The target is nucleoside 2-deoxyribosyltransferase from a marine sediment metagenome.

Target sequence: MFVYLAGPIKKDVQENKIYRARATKYLQDLKIDVFDPASAWAGGTQVYSTSHSAALINLMAIKQSAVVLAHYHPSSFGTALEIGYALAFNKPVVVWGTGVMEATSTMLRHPQIHRYDRLEEALASVAMLLLGPGSRSPRESQE

Starting minibinder: MDFDDDLDLEDFAGFSEDEVDEALAEYFRKNPGFNKTTRNVYLSAAKLISRSGDFDAALARLL

In silico complex, binder last:
Amino acid sequence: MFVYLAGPIKKDVQENKIYRARATKYLQDLKIDVFDPASAWAGGTQVYSTSHSAALINLMAIKQSAVVLAHYHPSSFGTALEIGYALAFNKPVVVWGTGVMEATSTMLRHPQIHRYDRLEEALASVAMLLLGPGSRSPRESQE
Amino acid sequence: MDFDDDLDLEDFAGFSEDEVDEALAEYFRKNPGFNKTTRNVYLSAAKLISRSGDFDAALARLL
């Protein structure tokens, strides 16, 4: 099972790199696999331009994923479409970012959407969804 | 089939699943930066195109 990392790629490049690197490290430290479209396209940006292969690959990855983690951007249509696709297949979606809790869109109230202001909270939620109540930090399990 | 630096999924429309397996194994050998999860997603996508007969039919099945 794996987590799909949604969010804008070409906008706010530094913030997106930090998010994707931190999410990947956190999840891999928990032995949770990651599909990161930014990493999958590092040498393959031409795939987007020649065959729509990127769209098919990303939709396949979302459909096969266990959880979608999404960086909230109010103006990102690509991220919104990926979230909508995930919801159609009853995938849990964890959305994080500035303003997500104040967002007025009624779609963000969907029962499969879990909203957090901070990435650390969102990653803990992803871990809970995948590993369940029995998943505890090594410090907690030492008691 | 000889894949250039770019992977073109449309090429799999005429392939059997065994031909997909062979072609993608060659592609990932030439392009070793993909982790197992990513390779498995590519494999699933290529096989869907193979089963569907063309790229647009495969995309429609996903939507």

Nothing here is measured; all structures and outcomes are computed predictions.

Trial 1. Our model estimates that the binder substitution F55Y leaves binding about unchanged. On helix 3, either ring rests against target H52, S53 and L56. Tyrosine adds hydrogen bonds to the backbone of H52 and L56, without evident benefit. The starting design remains the parent sequence.

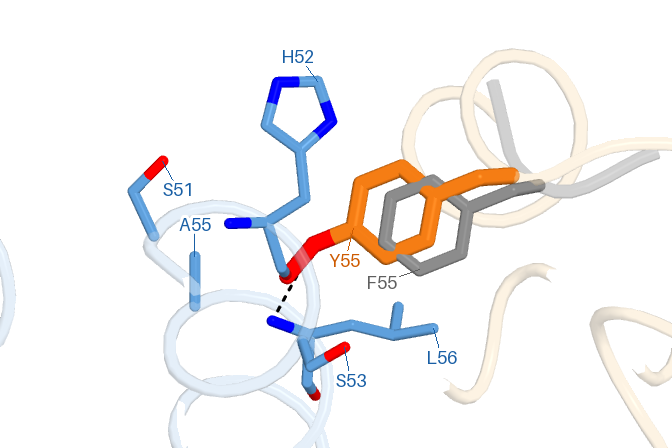
F55Y beside target H52, S53 and L56, with the old side chain gray, the new one orange and target residues blue. Each close-up shows one of several predicted models, with close polar atoms joined by dashes; the discussion ignores those that don't recur across predictions.

Trial 2. D8L in the binder: likely on par with the parent sequence. The loop aspartate has no stable partner, while leucine meets target S49, a small polar residue that probably offers little hydrophobic burial. The substitution is not kept.

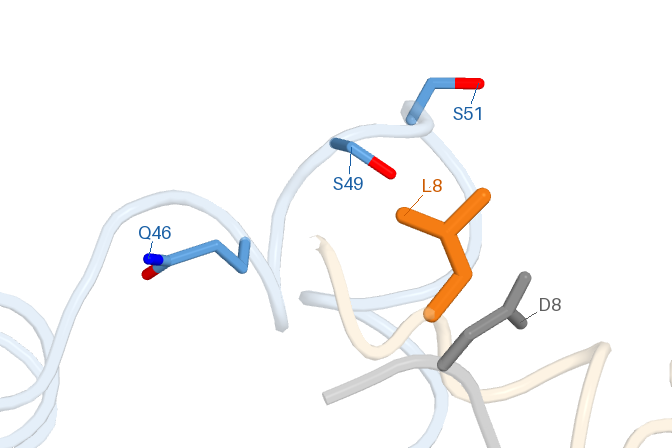
D8L near target Q46, S49 and S51.

Trial 3. With E10D+A45S in place, the binder is expected to bind better. The shorter loop carboxylate hydrogen-bonds to target H52, where E10 had no lasting contact, and neighbouring binder L9 now reaches target L56. On helix 2, serine only grazes target L56, I57 and M60, as alanine did. Neither substitution is tested alone, and both enter the parent sequence.

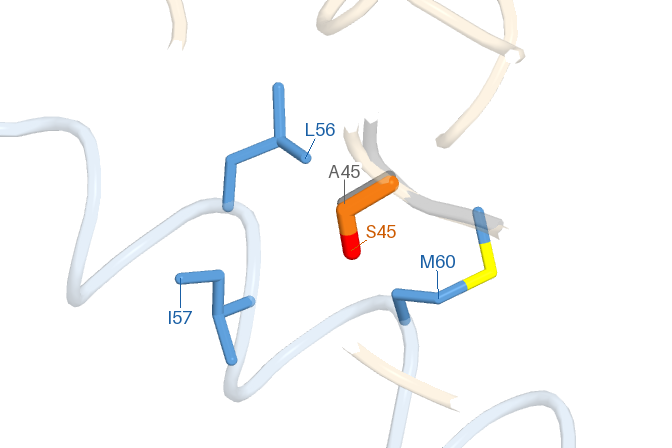
A45S facing target L56, I57 and M60.

Trial 4. Logged D5G. Predicted affinity: maintained. This loop position skims target V47 before and Q46 and V47 after, so the aspartate probably contributes little. The parent sequence stays.

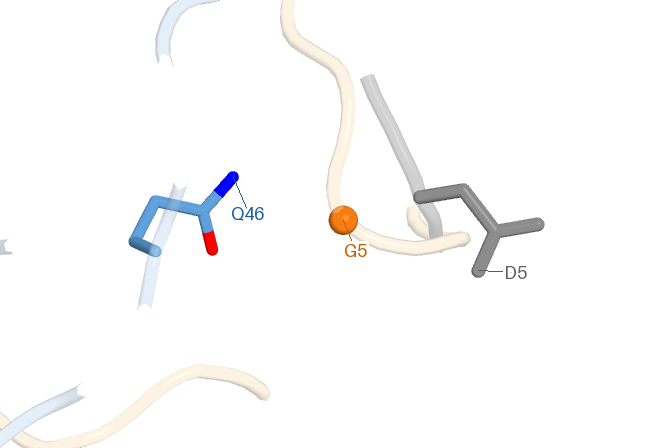
D5G near target Q46.

Trial 5. D10Q+S45V, compared with the parent sequence, is predicted to preserve affinity. Valine settles against target L56, I57 and M60, but glutamine gives up the hydrogen bond to target H52, and binder L9 and V41 lose target L56 and F2, respectively. Gains and losses may cancel, and the pair is dropped.

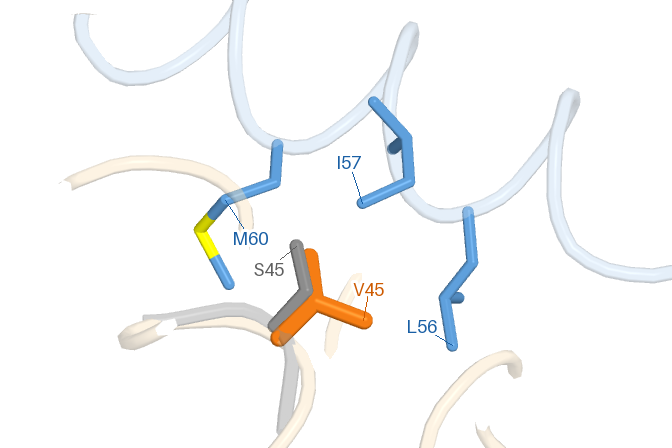
S45V beside target L56, I57 and M60.

Trial 6. Our model estimates that L9A+F55Y greatly diminishes binding. The variant cannot be placed reliably on the target. In the parent sequence, L9 covers target S53, L56 and I57, a reach alanine lacks. Since F55Y alone was neutral earlier, L9A is the likelier cause. Neither is kept.

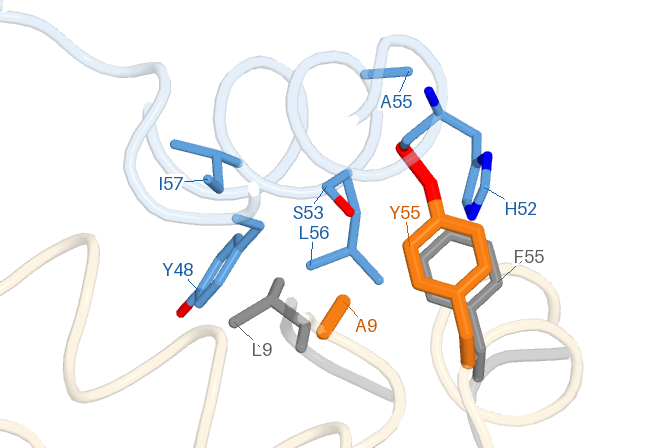
L9A+F55Y with target H52, S53, L56 and I57.

Trial 7. T38E+Y42L in the binder: likely far poorer than the parent sequence, which stays. No trustworthy complex emerges. On helix 2, T38 normally meets target F35 and A40, and Y42 meets target I57. A charge against this nonpolar patch, the loss of the ring, or both could be responsible.

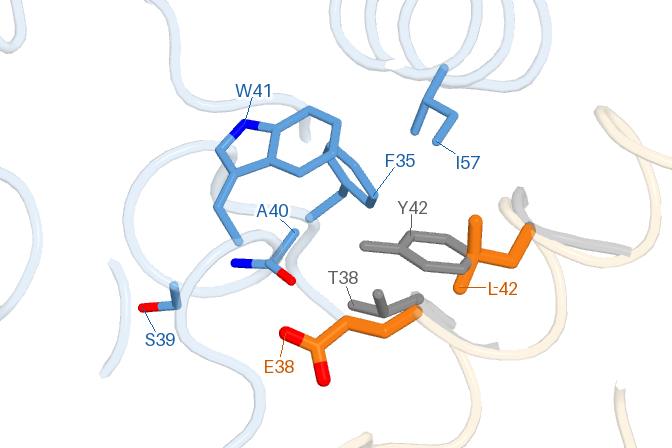
T38E+Y42L laid onto the parent pose, near target F35, A40, W41 and I57.

Trial 8. With D6N+Y42S in place, the binder is expected to bind far worse, and its placement is uncertain. Loop residue D6 only brushes target V47, whereas Y42 leans on target I57. Serine may leave that hydrophobic side chain uncovered, though the effects cannot be separated. Both are discarded.

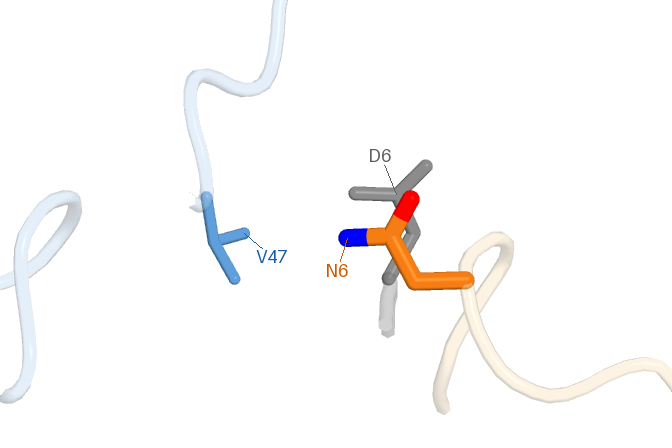
D6N laid onto the parent pose, near target V47.

Trial 9. Logged L9K+P32L. Predicted affinity: much worse, with no dependable binding mode. Lysine would bring a charge to target L56 and I57. P32 has no regular target partner, but its rigid ring may shape its loop. Either change could hurt, and the parent sequence stands.

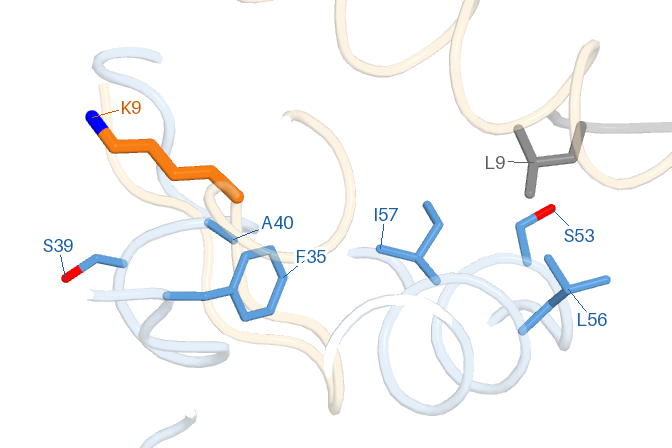
L9K laid onto the parent pose, near target S53, L56 and I57.

Trial 10. K36R+F55Y, compared with the parent sequence, is predicted to enhance affinity. On helix 2, arginine forms a salt bridge with target D33, where lysine had no persistent contact. Tyrosine keeps the ring against target H52 and L56 and hydrogen-bonds to the H52 backbone. The earlier neutral F55Y hints at a role for arginine, but that was in a different background. Both are carried forward.

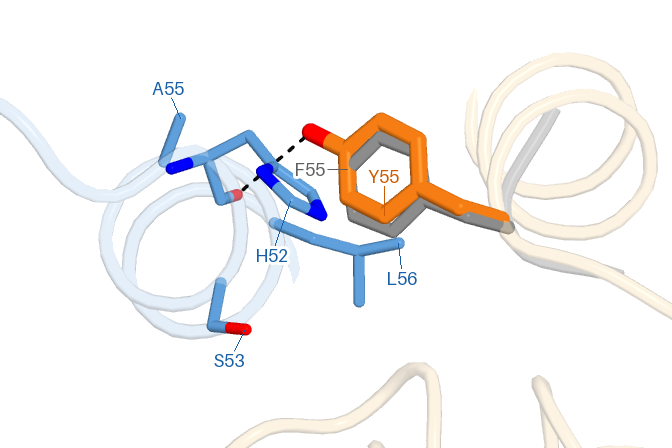
F55Y beside target H52, S53, A55 and L56.

Trial 11. Our model estimates that D8N+L9M diminishes binding. Position 8 stays at the fringe of target S53. Methionine retains the backbone hydrogen bond to S53 and the contact with target I57 but loses L56, suggesting that branched leucine fits better. Binder I49 and Y55 gain contacts with L56, apparently without compensating. The pair is set aside.

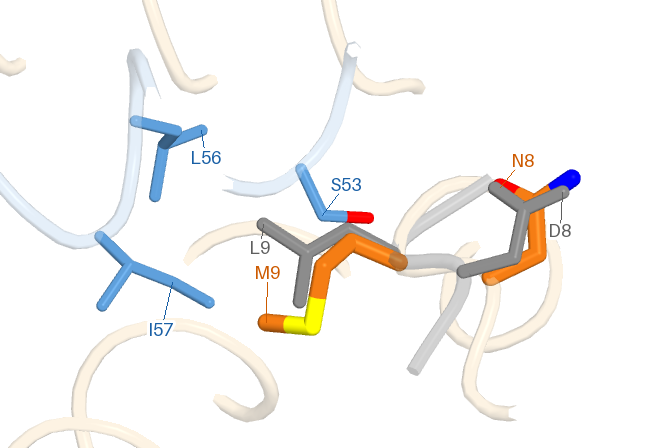
D8N+L9M with target S53, L56 and I57.

Trial 12. D6E+A58L in the binder: likely much poorer than the parent sequence, which is retained. In that parent, D6 hydrogen-bonds to target S51 and A58, on helix 3, lightly touches target L56. A disturbed loop or crowding by leucine could be at fault, but the variant gives no reliable structure to check.

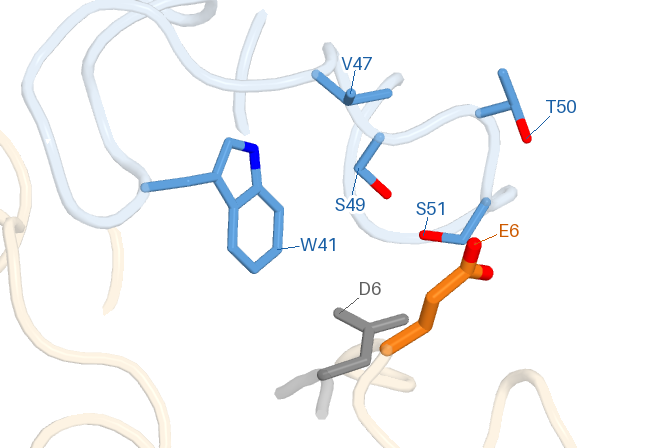
D6E near target W41, V47, S49, T50 and S51.

Trial 13. With D6E alone in place, the binder is expected to bind better. Glutamate gives up the hydrogen bond and merely skims target W41, S49 and S51. Binder F34 gains contact with target A40, while binder R36 loses its salt bridge. These contacts do not readily explain the gain. D6E joins the parent sequence, and the result implicates A58L in the previous trial.

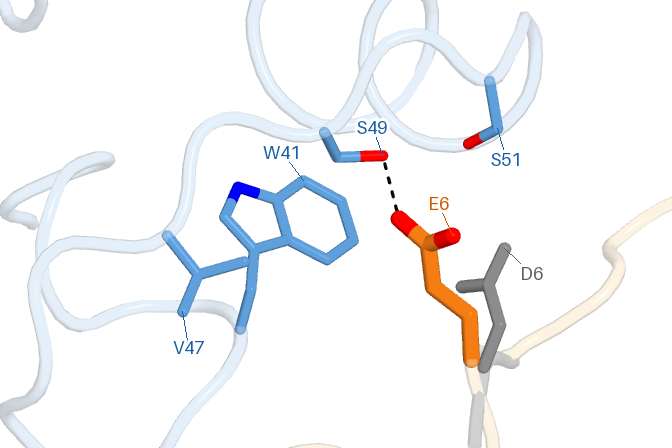
D6E near target W41, V47, S49 and S51.

Trial 14. Logged T37W+V41I. Predicted affinity: sharply worsened. On helix 2, tryptophan keeps target F2, reaches M1 and hydrogen-bonds to D33, while isoleucine loses valine's contact with target I57. The binder shifts, pulling its F34 off target A40 and W41 and its T38 off A40. The added bulk may unseat the helix, and neither substitution is kept.

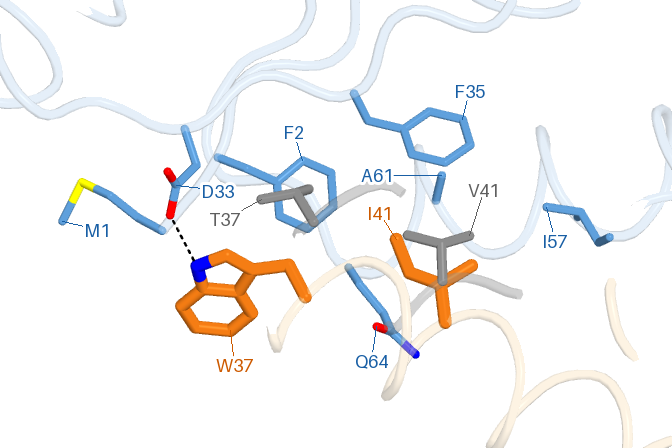
T37W+V41I with target M1, F2, D33, F35 and I57.

Trial 15. F3R+V41L, compared with the parent sequence, is predicted to reduce affinity. Arginine loses the aromatic contact that loop residue F3 makes with target W41. Leucine at 41, like isoleucine, misses target I57, and binder S44 no longer hydrogen-bonds to target Q64. Either substitution may contribute, and both are dropped.

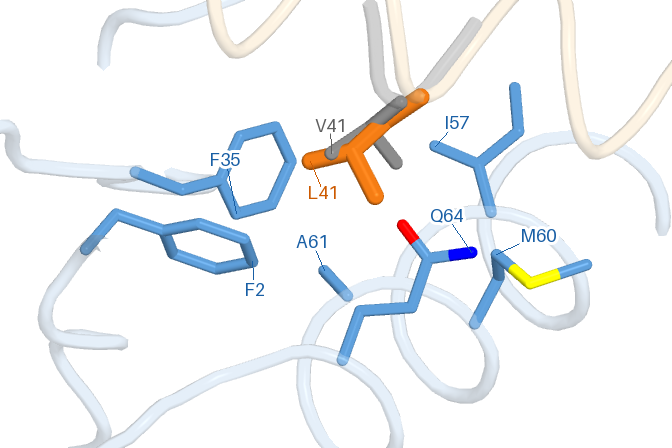
V41L among target F2, F35, I57, M60, A61 and Q64.

Trial 16. Our model estimates that S44N+A58F severely diminishes binding. On helix 2, asparagine keeps the hydrogen bond to target Q64 but leaves M60, which phenylalanine now touches. Binder V41 loses target I57 and M60, and binder Y55 loses its bond to the target H52 backbone. Crowding at 58 would agree with A58L, although S44N may share the blame. The parent sequence stays.

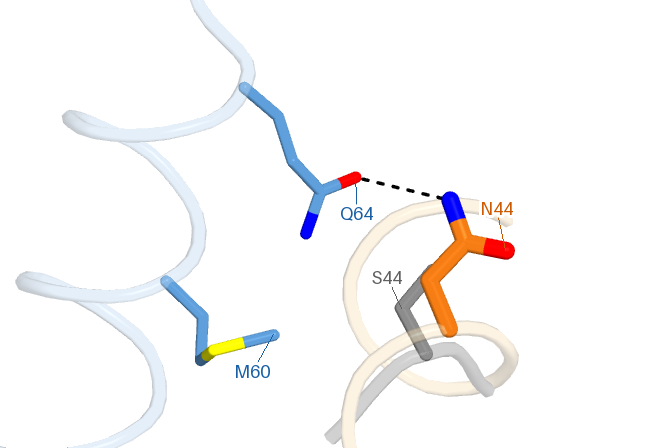
S44N beside target M60 and Q64.

Trial 17. L9N+D10N in the binder: likely far poorer than the parent sequence, with no credible bound arrangement. A polar amide at 9 probably suits target L56 and I57 badly, and removing the charge at 10 may weaken the link to target H52. Neither is adopted.

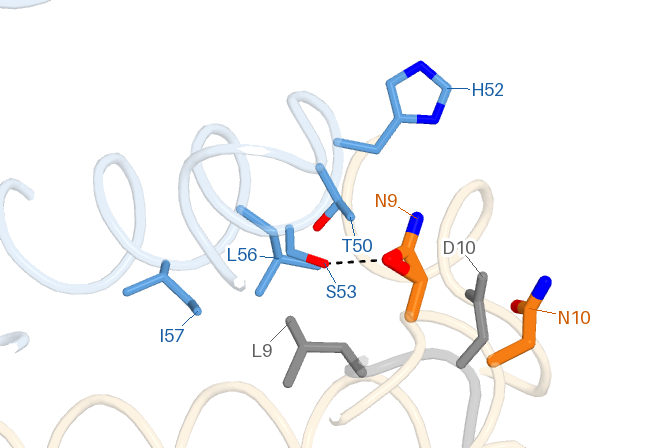
L9N+D10N near target H52, S53, L56 and I57.

Trial 18. With L9W in place, the binder is expected to bind worse. Tryptophan still meets target S53 and I57 but loses L56 and the backbone hydrogen bond to S53. Binder V41 also leaves I57, although the binder's R36 salt bridge returns. The indole seems too large for this site, so L9 stays.

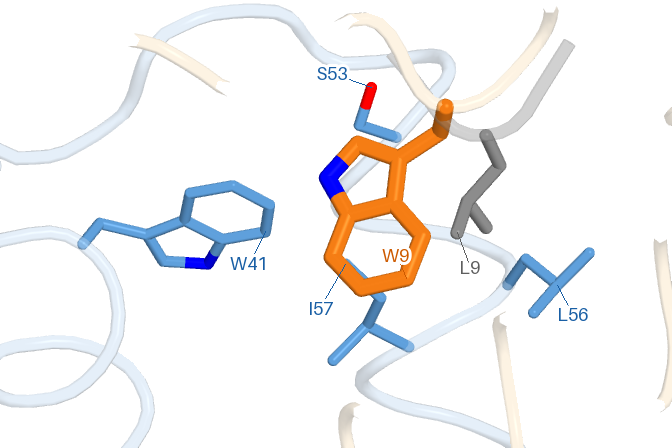
L9W with target W41, S53, L56 and I57.

The best design is that of trial 13, carrying D6E+E10D+K36R+A45S+F55Y, and it is predicted to bind far better than the start.

Final sequence: MDFDDELDLDDFAGFSEDEVDEALAEYFRKNPGFNRTTRNVYLSSAKLISRSGDYDAALARLL

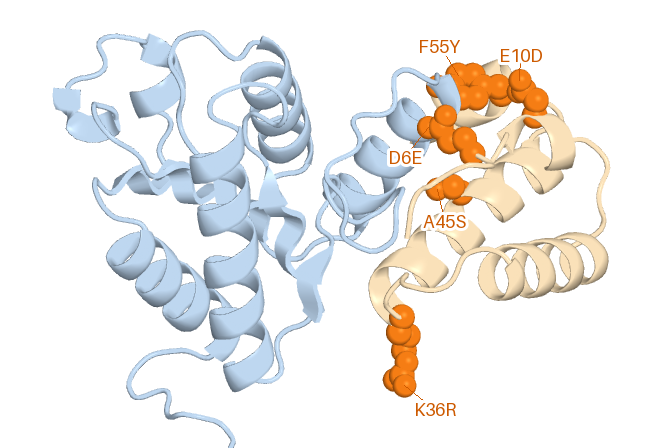
The final complex, with the target pale blue, the binder pale orange and side chains that differ from the start as orange spheres.

The predictions favor a binder that covers target L56, I57 and M60, and nearby F2, F35 and A40, with closely sized side chains. Leucine is preferred at binder position 9, where variants with smaller, larger, unbranched, polar or charged replacements all fall behind. On helix 2, they favor compact T37, T38 and V41, aromatic Y42, and S44 bonded to target Q64, though this evidence comes from paired substitutions. Binder L48 and L62, never varied, also cover target M60, and either phenylalanine or tyrosine at 55 fits against target H52 and L56.

Around this core, the favored design has F3 and F34 against target W41, glutamate at 6, aspartate at 10 for target H52, and arginine at 36, whose salt bridge comes and goes. Binder positions 5, 8 and 45 appear more tolerant. The predictions argue against bulk at 58 and, less directly, against enlarging 37 or 41, charging 38 or removing the ring at 42. New contacts appear to be of little use when they displace this central packing.